Student: The target is a bacterial cytochrome c domain-containing protein.

Target sequence: MKRLLLTLLLTLPFAAQAVDMENGKKLSRSCALCHGQLGQGTPGPASPRLAGTPAGYMVQQVEAYINGDRPNLRMVITSSLHSLSEDDIDDIAAYYESINLNKIAPGLSMIPQWPGNIAQGEAIYGEECKSCHRKNGMGKSRKGIPALALQYSQYLFRQIKMFQWRKRVHDDEPDDETFDNFSDQQIESILAYVSSLAPNNKR

Starting binder sequence: SYKYIIRFLNYMKSKGKLPLAVALADELNPVYEANGSLTLDDMEKVVKSKFSPEQAEEIEKAFEEFEASQ

This is the structural model for those sequences.
Amino acid sequence: MKRLLLTLLLTLPFAAQAVDMENGKKLSRSCALCHGQLGQGTPGPASPRLAGTPAGYMVQQVEAYINGDRPNLRMVITSSLHSLSEDDIDDIAAYYESINLNKIAPGLSMIPQWPGNIAQGEAIYGEECKSCHRKNGMGKSRKGIPALALQYSQYLFRQIKMFQWRKRVHDDEPDDETFDNFSDQQIESILAYVSSLAPNNKR
Amino acid sequence: SYKYIIRFLNYMKSKGKLPLAVALADELNPVYEANGSLTLDDMEKVVKSKFSPEQAEEIEKAFEEFEASQ
Repeated sequence: MKRLLLTLLLTLPFAAQAVDMENGKKLSRSCALCHGQLGQGTPGPASPRLAGTPAGYMVQQVEAYINGDRPNLRMVITSSLHSLSEDDIDDIAAYYESINLNKIAPGLSMIPQWPGNIAQGEAIYGEECKSCHRKNGMGKSRKGIPALALQYSQYLFRQIKMFQWRKRVHDDEPDDETFDNFSDQQIESILAYVSSLAPNNKR
Repeated sequence: SYKYIIRFLNYMKSKGKLPLAVALADELNPVYEANGSLTLDDMEKVVKSKFSPEQAEEIEKAFEEFEASQ
């Protein structure tokens, strides 16, 4: 009797603290002012899509904004990122990761086709991007590698420039040289190819 | 100084000065992007060069109050 009760207590799995999706949704209201009610974003350079973003990637990026490794004072202040607890950030990230716009709001899932040399973009993407972001541009969510095909081209252009300028670290690797030798025309070509991978632009 | 400047901007927000705090953040952001850092000297220069005398005085008073509260 006593040994059986002790064994039962020792064999119970210690429940991991689950994310609170309702808290994440509630706290996302300040994000929605710029990123849209479902985190669909806007086609400009400033308000990227948050919906479907891997939670681990989003947590890392929010922390980078707070600590200054990724500069954007306007976004940090308007969303009060510095006041969020670690659990709050986890909850927000889990909430946005759970949103599949193609399924629940397909009219909001559209990615505009970026003009440019798709064949050149495909060649560069195949050499420099495909191994991590995959052939279809959908990334690897379980590894925190975001989908490029589901993101706006003006935002991606700006991020590539930030990587080139060393104002943002790619793949948590300060010495990453992936972007160093791309001309702006080559970046335009990559984005023409990547945007062609979006579901709404496929033939 | 980046985190300190963020604490100051949030102090302004907590005192009902969010529009002015956002305007200051918008003027500081290009300086941070250009330099890779942001100092109190940078903020002082931005306040003096980019804001009206009335706005600059309001920001400076808020900063004095903020520092007194630290």

Every structure and binding outcome here comes from computation, not from experiment.

What does K13I, in the binder's first helix, do?

Tutor: The starting binder has no reliable placement on the target, so K13 has no known partners. Predicted binding is essentially unchanged. Trading the charged lysine for a hydrophobic isoleucine leaves the placement uncertain. The starting sequence remains the template, the best design so far, on which each mutant is built.

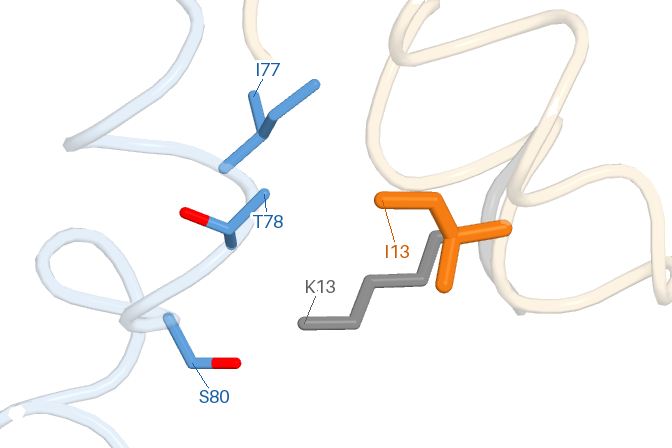
K13I beside target residues I77, T78 and S80, with the old side chain in gray, the new one in orange and the target's residues in blue. Only one of the repeated predictions is pictured each time, with dashes for its possible hydrogen bonds; only those that persist from model to model count as bonds in the text.

Student: What about A25Y+A34Q, in the second helix?

Tutor: Neither alanine has contacts to go on. This mutant ranks lower. Both side chains grow, but with the binder's position still unresolved, the loss has no clear structural explanation.

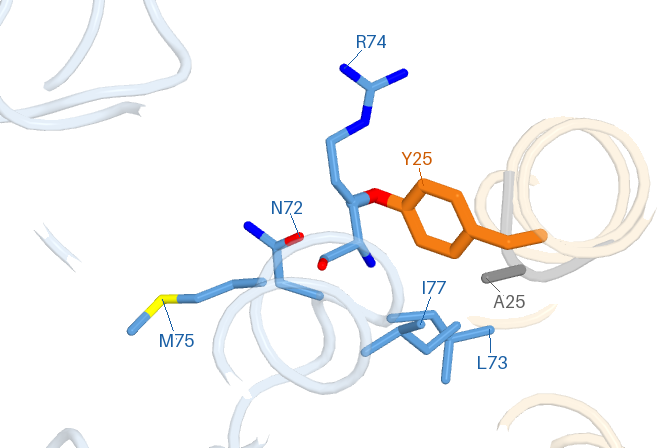
A25Y near target residues L73, R74 and I77.

Student: And N35E, further along that helix?

Tutor: What N35 touches is also unknown. The mutant ranks about level with the template, which stays. The added negative charge does not settle where the binder sits.

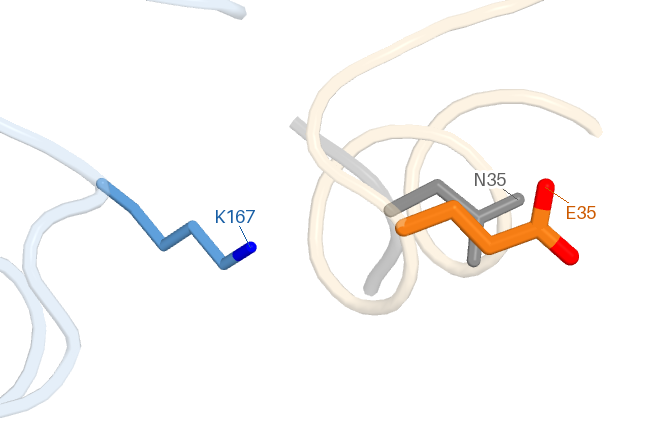
N35E with target residue K167.

Student: How does L28V+E33D fare?

Tutor: These edits shorten two second-helix side chains whose partners are undefined. The pair is computed to be unfavorable. Each edit keeps its residue's chemical class, and there is no dependable complex to show which one matters.

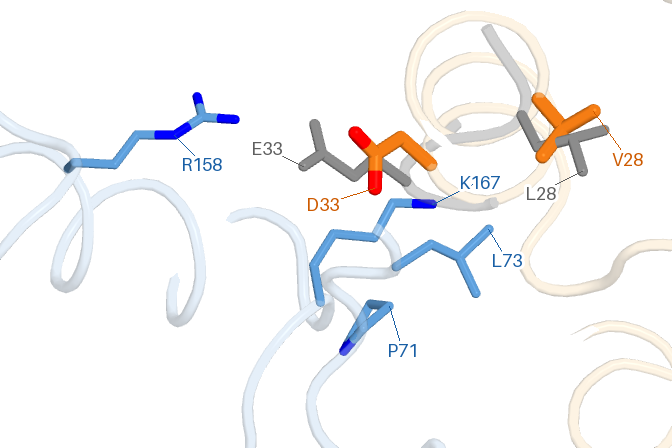
L28V+E33D with target residues P71, L73, R158 and K167.

Student: What if V22D+N29K adds two charges to the second helix?

Tutor: Neither V22 nor N29 can be assigned a contact in the template. The mutant is less likely to bind, by the model. Its docking is uncertain too, so neither charge can be singled out.

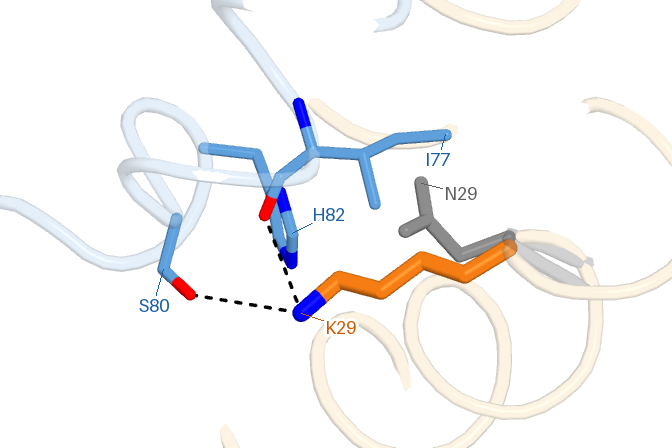
N29K near target residues I77, S80 and H82, with the old binder overlaid on the new pose.

Student: And Y2F+L9K, in the first helix?

Tutor: This removes a hydroxyl and turns a hydrophobic residue into a charged one, at positions with no established contacts. Predicted binding is reduced. The binder still lacks a trustworthy position, leaving the cause open.

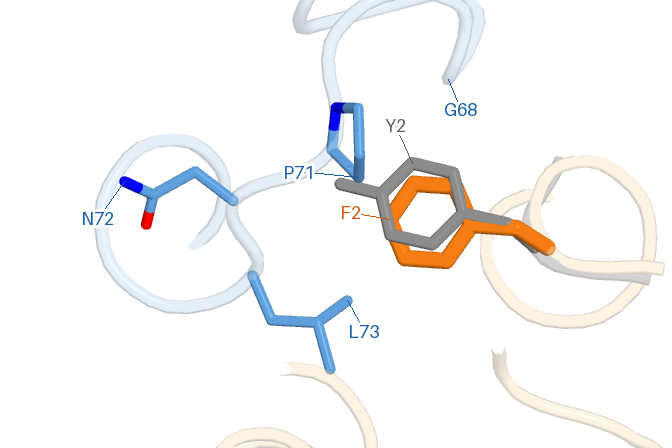
Y2F near target residues G68, P71, N72 and L73, with the old binder overlaid on the new pose.

Student: What happens with D26T+L28V?

Tutor: Both are second-helix positions without defined partners. The pair is predicted to diminish binding, and no clear interface emerges. Threonine and valine branch close to the backbone and tend to suit helices poorly, which may contribute.

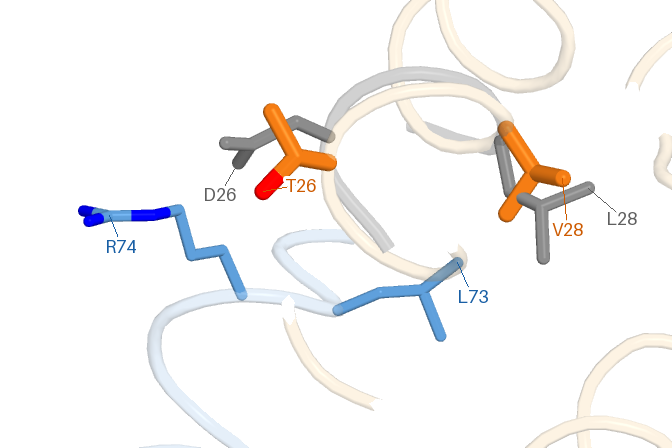
D26T+L28V with target residues L73 and R74.

Student: How about Y2F+K13F?

Tutor: The contacts of Y2 and K13 are unresolved in the template. With phenylalanine at both first-helix positions, the mutant ranks lower. Its own contacts are just as uncertain and offer no reason.

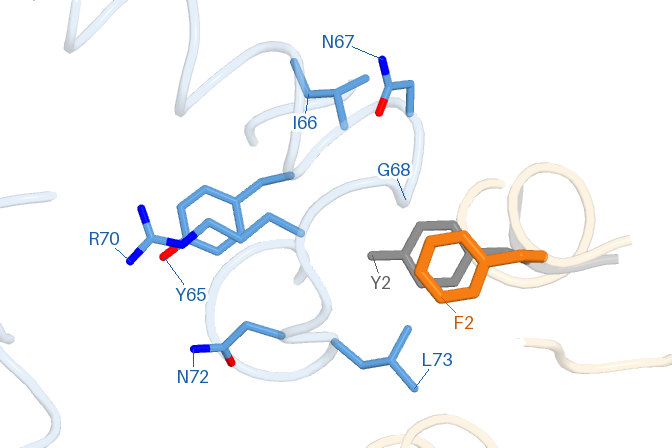
Y2F among target residues including Y65, N67, G68 and L73.

Student: What does N10T do?

Tutor: N10 lies in the first helix, again without identifiable partners. The edit is predicted to boost binding, and this mutant becomes the template. The binder now takes a defined position, with T10 just grazing the target's H82. So light a contact hardly explains the gain; threonine may simply fit there more easily than asparagine.

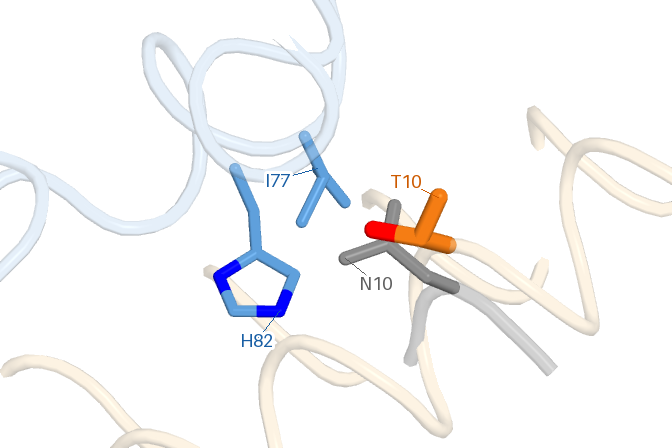
N10T with target residues I77 and H82.

Student: With T10 in place, what about D26N?

Tutor: In the template, D26 on the second helix forms a salt bridge with the target's R74. Predicted binding is sharply reduced, and the binder loses its defined position. Asparagine is about the size of aspartate but neutral, which suggests that the negative charge facing the arginine is what counts.

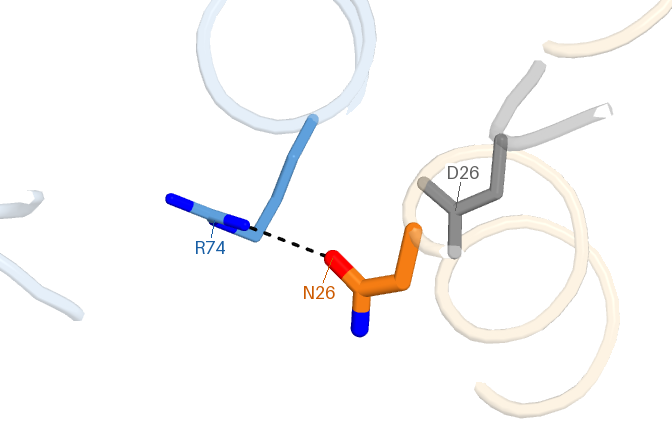
D26N with target residue R74.

Student: And A25W+D26W?

Tutor: A25 rests against the target's L73, next to the salt bridge made by D26. This mutant is far less likely to bind, by the model, and cannot be placed reliably. Losing the charge could be enough, as D26N suggests, though two bulky rings may also crowd the interface.

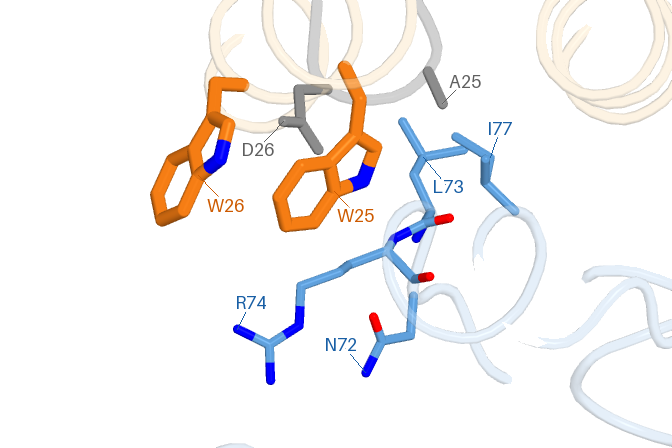
A25W+D26W with target residues N72, L73, R74 and I77.

Student: What comes of S52T?

Tutor: S52 sits in a binder loop and makes no consistent contact with the target. Predicted binding stays about the same, so the template is kept. Threonine finds no lasting partner either, as one might expect of a mild edit outside the interface.

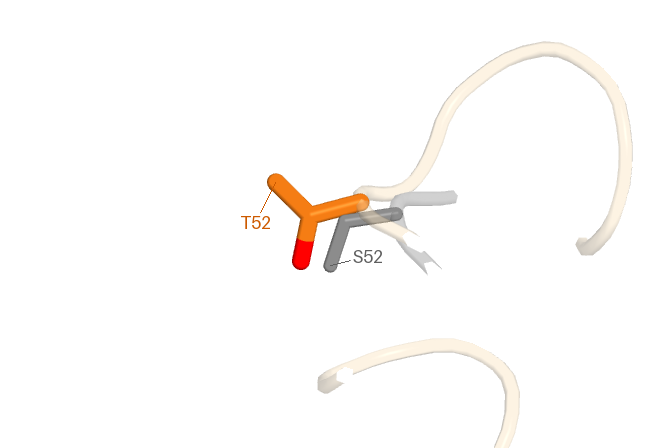
S52T, with no target residue near enough to be drawn.

Student: How does Y2Q+K13I compare with the template?

Tutor: Y2 hydrogen-bonds to the backbone of the target's Y65 and lies against its N67, G68 and L73. K13 hydrogen-bonds to the target's S80 and the backbone of its T78. The pair is computed to be unfavorable, and the docking becomes uncertain. Glutamine lacks the broad ring, and isoleucine's side chain cannot hydrogen-bond, so either could be responsible. K13I alone makes little difference in the starting binder, but that has no defined interface to lose.

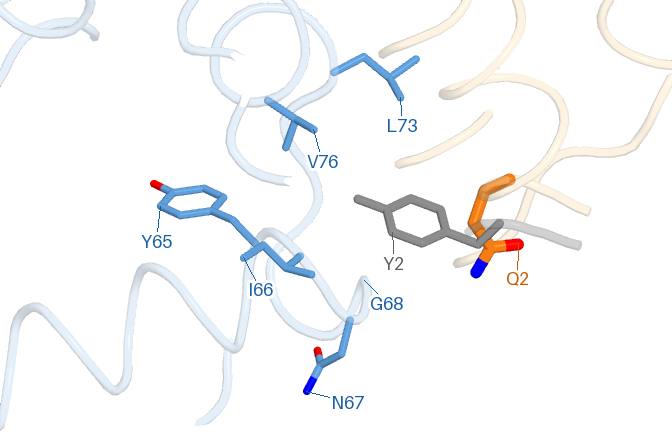
Y2Q among target residues including Y65, N67, G68 and L73.

Student: What about E33M, in the second helix?

Tutor: E33 lies against the target's P71 and K167, with a backbone hydrogen bond to that lysine. Predicted binding is improved, and E33M joins N10T in the template. M33 keeps the hydrogen bond and the proline contact, and now meets the target's M162. A flexible, nonpolar side chain probably suits that proline and methionine better than a carboxylate does. The earlier loss with L28V+E33D is compatible with this, though it does not isolate position 33.

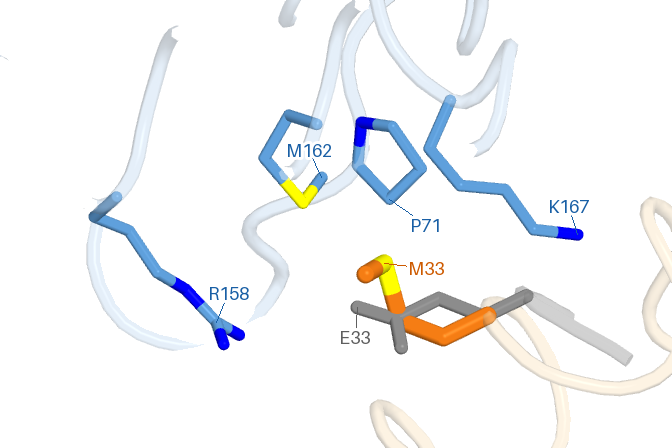
E33M with target residues P71, R158, M162 and K167.

Student: And Y2F+D26P?

Tutor: Y2 still bonds to the backbone of the target's Y65 and leans on its N67, G68 and L73, while D26 pairs with its R74. The mutant ranks far lower and has no dependable placement. Phenylalanine lacks the tyrosine hydroxyl, while proline removes the charge and may distort the second helix. Given D26N, the missing salt bridge is a plausible cause, but the two edits are not separated.

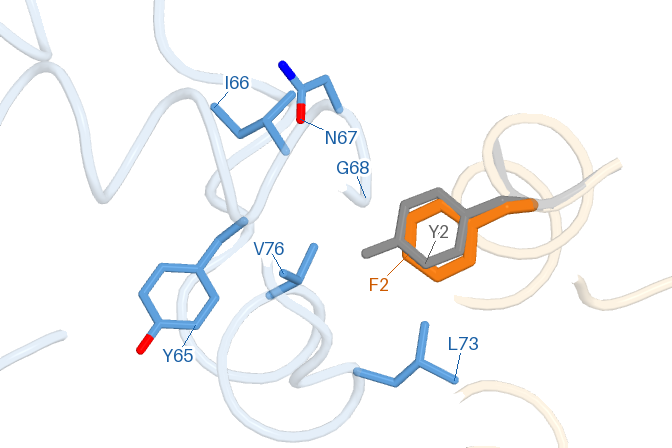
Y2F near target residues Y65, N67, G68 and L73, with the mutant overlaid on the earlier design's pose.

Student: What does T10G+N29Q do?

Tutor: In this template, T10 touches and hydrogen-bonds to the target's H82, and N29 on the second helix bonds to the backbone of its L73. The pair is predicted to boost binding greatly, and both edits enter the template. Q29 bonds to the target backbone at both P71 and L73, G10 only brushes the target's I77 and H82, and the binder's L28 gains a contact with L73. Glutamine's extra reach may allow the added bond, while glycine may let the first helix settle closer. Since they arrive together, neither can take the credit alone.

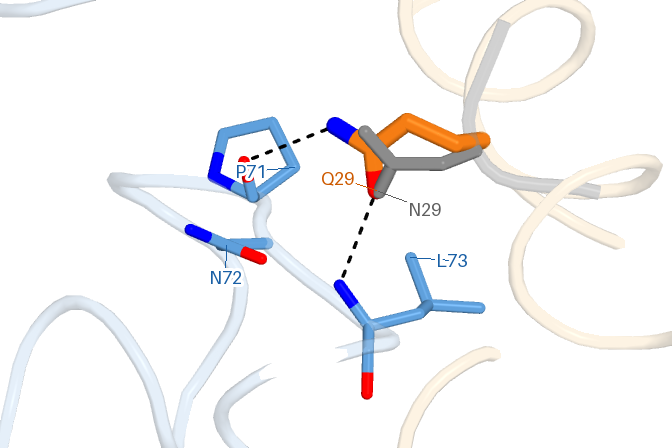
N29Q with target residues P71, N72 and L73.

Student: How about I6K+L9M, in the first helix?

Tutor: I6 nestles among the target's L73, V76, I77 and H82, and L9 also touches that I77. The pair is computed to be strongly unfavorable, leaving no well-defined complex. Burying a lysine's charge in this largely hydrophobic patch is the likeliest problem, although L9M may contribute.

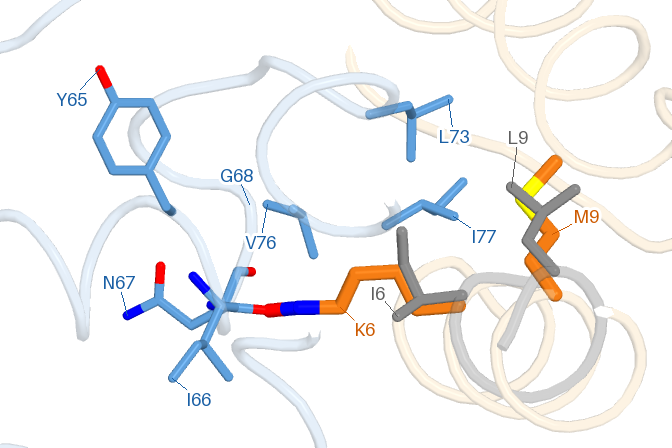
I6K+L9M with target residues including L73, V76 and I77.

Student: And G10N, which restores the starting residue?

Tutor: G10 makes only glancing contact with the target's I77 and H82. This mutant is much less likely to bind, by the model, so glycine stays. N10 skims the same residues, but the binder's I6 loses its contact with the target's I77, while Q29 gains one with its L73. Asparagine may shift the first helix away from the hydrophobic patch. That fits N10T as well: both glycine and threonine rank higher than asparagine in single edits.

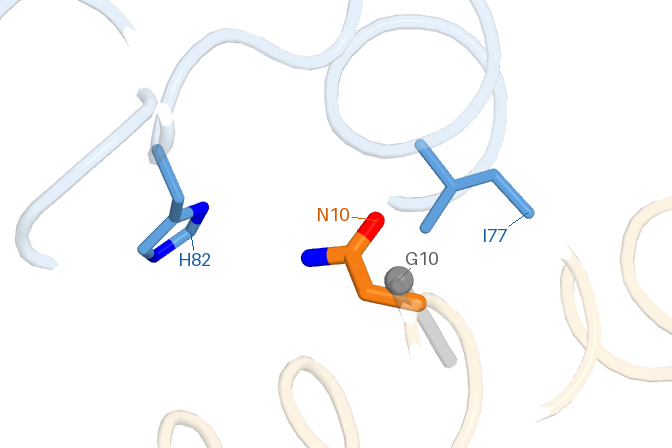
G10N with target residues I77 and H82.

Student: Which design is best overall?

Tutor: The T10G+N29Q mutant, which differs from the start by N10G+N29Q+E33M. It ranks far higher than the starting binder, and its interface is predicted with confidence.

Final sequence: SYKYIIRFLGYMKSKGKLPLAVALADELQPVYMANGSLTLDDMEKVVKSKFSPEQAEEIEKAFEEFEASQ

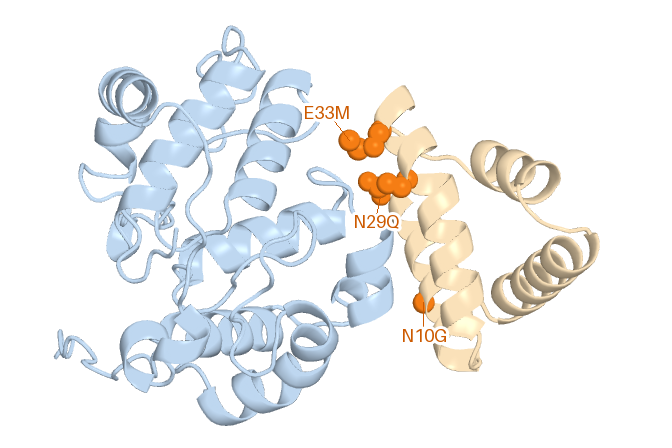
The whole final complex, with the target in pale blue, the binder in pale orange and the side chains that differ from the start as orange spheres.

Student: So what does this target want from a binder?

Tutor: The predictions favor two helices that cover the target's hydrophobic L73, V76 and I77 with nonpolar side chains, here the binder's I6, L9, A25 and L28. Beside that patch, they favor a negative charge at binder position 26 to pair with the target's R74, which the binder's V22 also touches. Position 10 does best with a compact residue, glycine in the top design, and position 33 with methionine against the target's P71, M162 and K167. These three positions, 10, 26 and 33, have the firmest support, because single edits change the ranking.

The modelled interface also has side chains that hydrogen-bond to the target's backbone. The binder's Y2 reaches the target's Y65, Y32 reaches its G68, Q29 its P71 and L73, and K13 its I77 and T78, along with a bond to its S80. How much each contributes is less certain.

The predictions argue most directly against asparagine at position 10 and against neutralizing D26. From paired edits, they also discourage a charge at position 6, bulky rings at 25 and 26, proline at 26, and replacing Y2 and K13 together.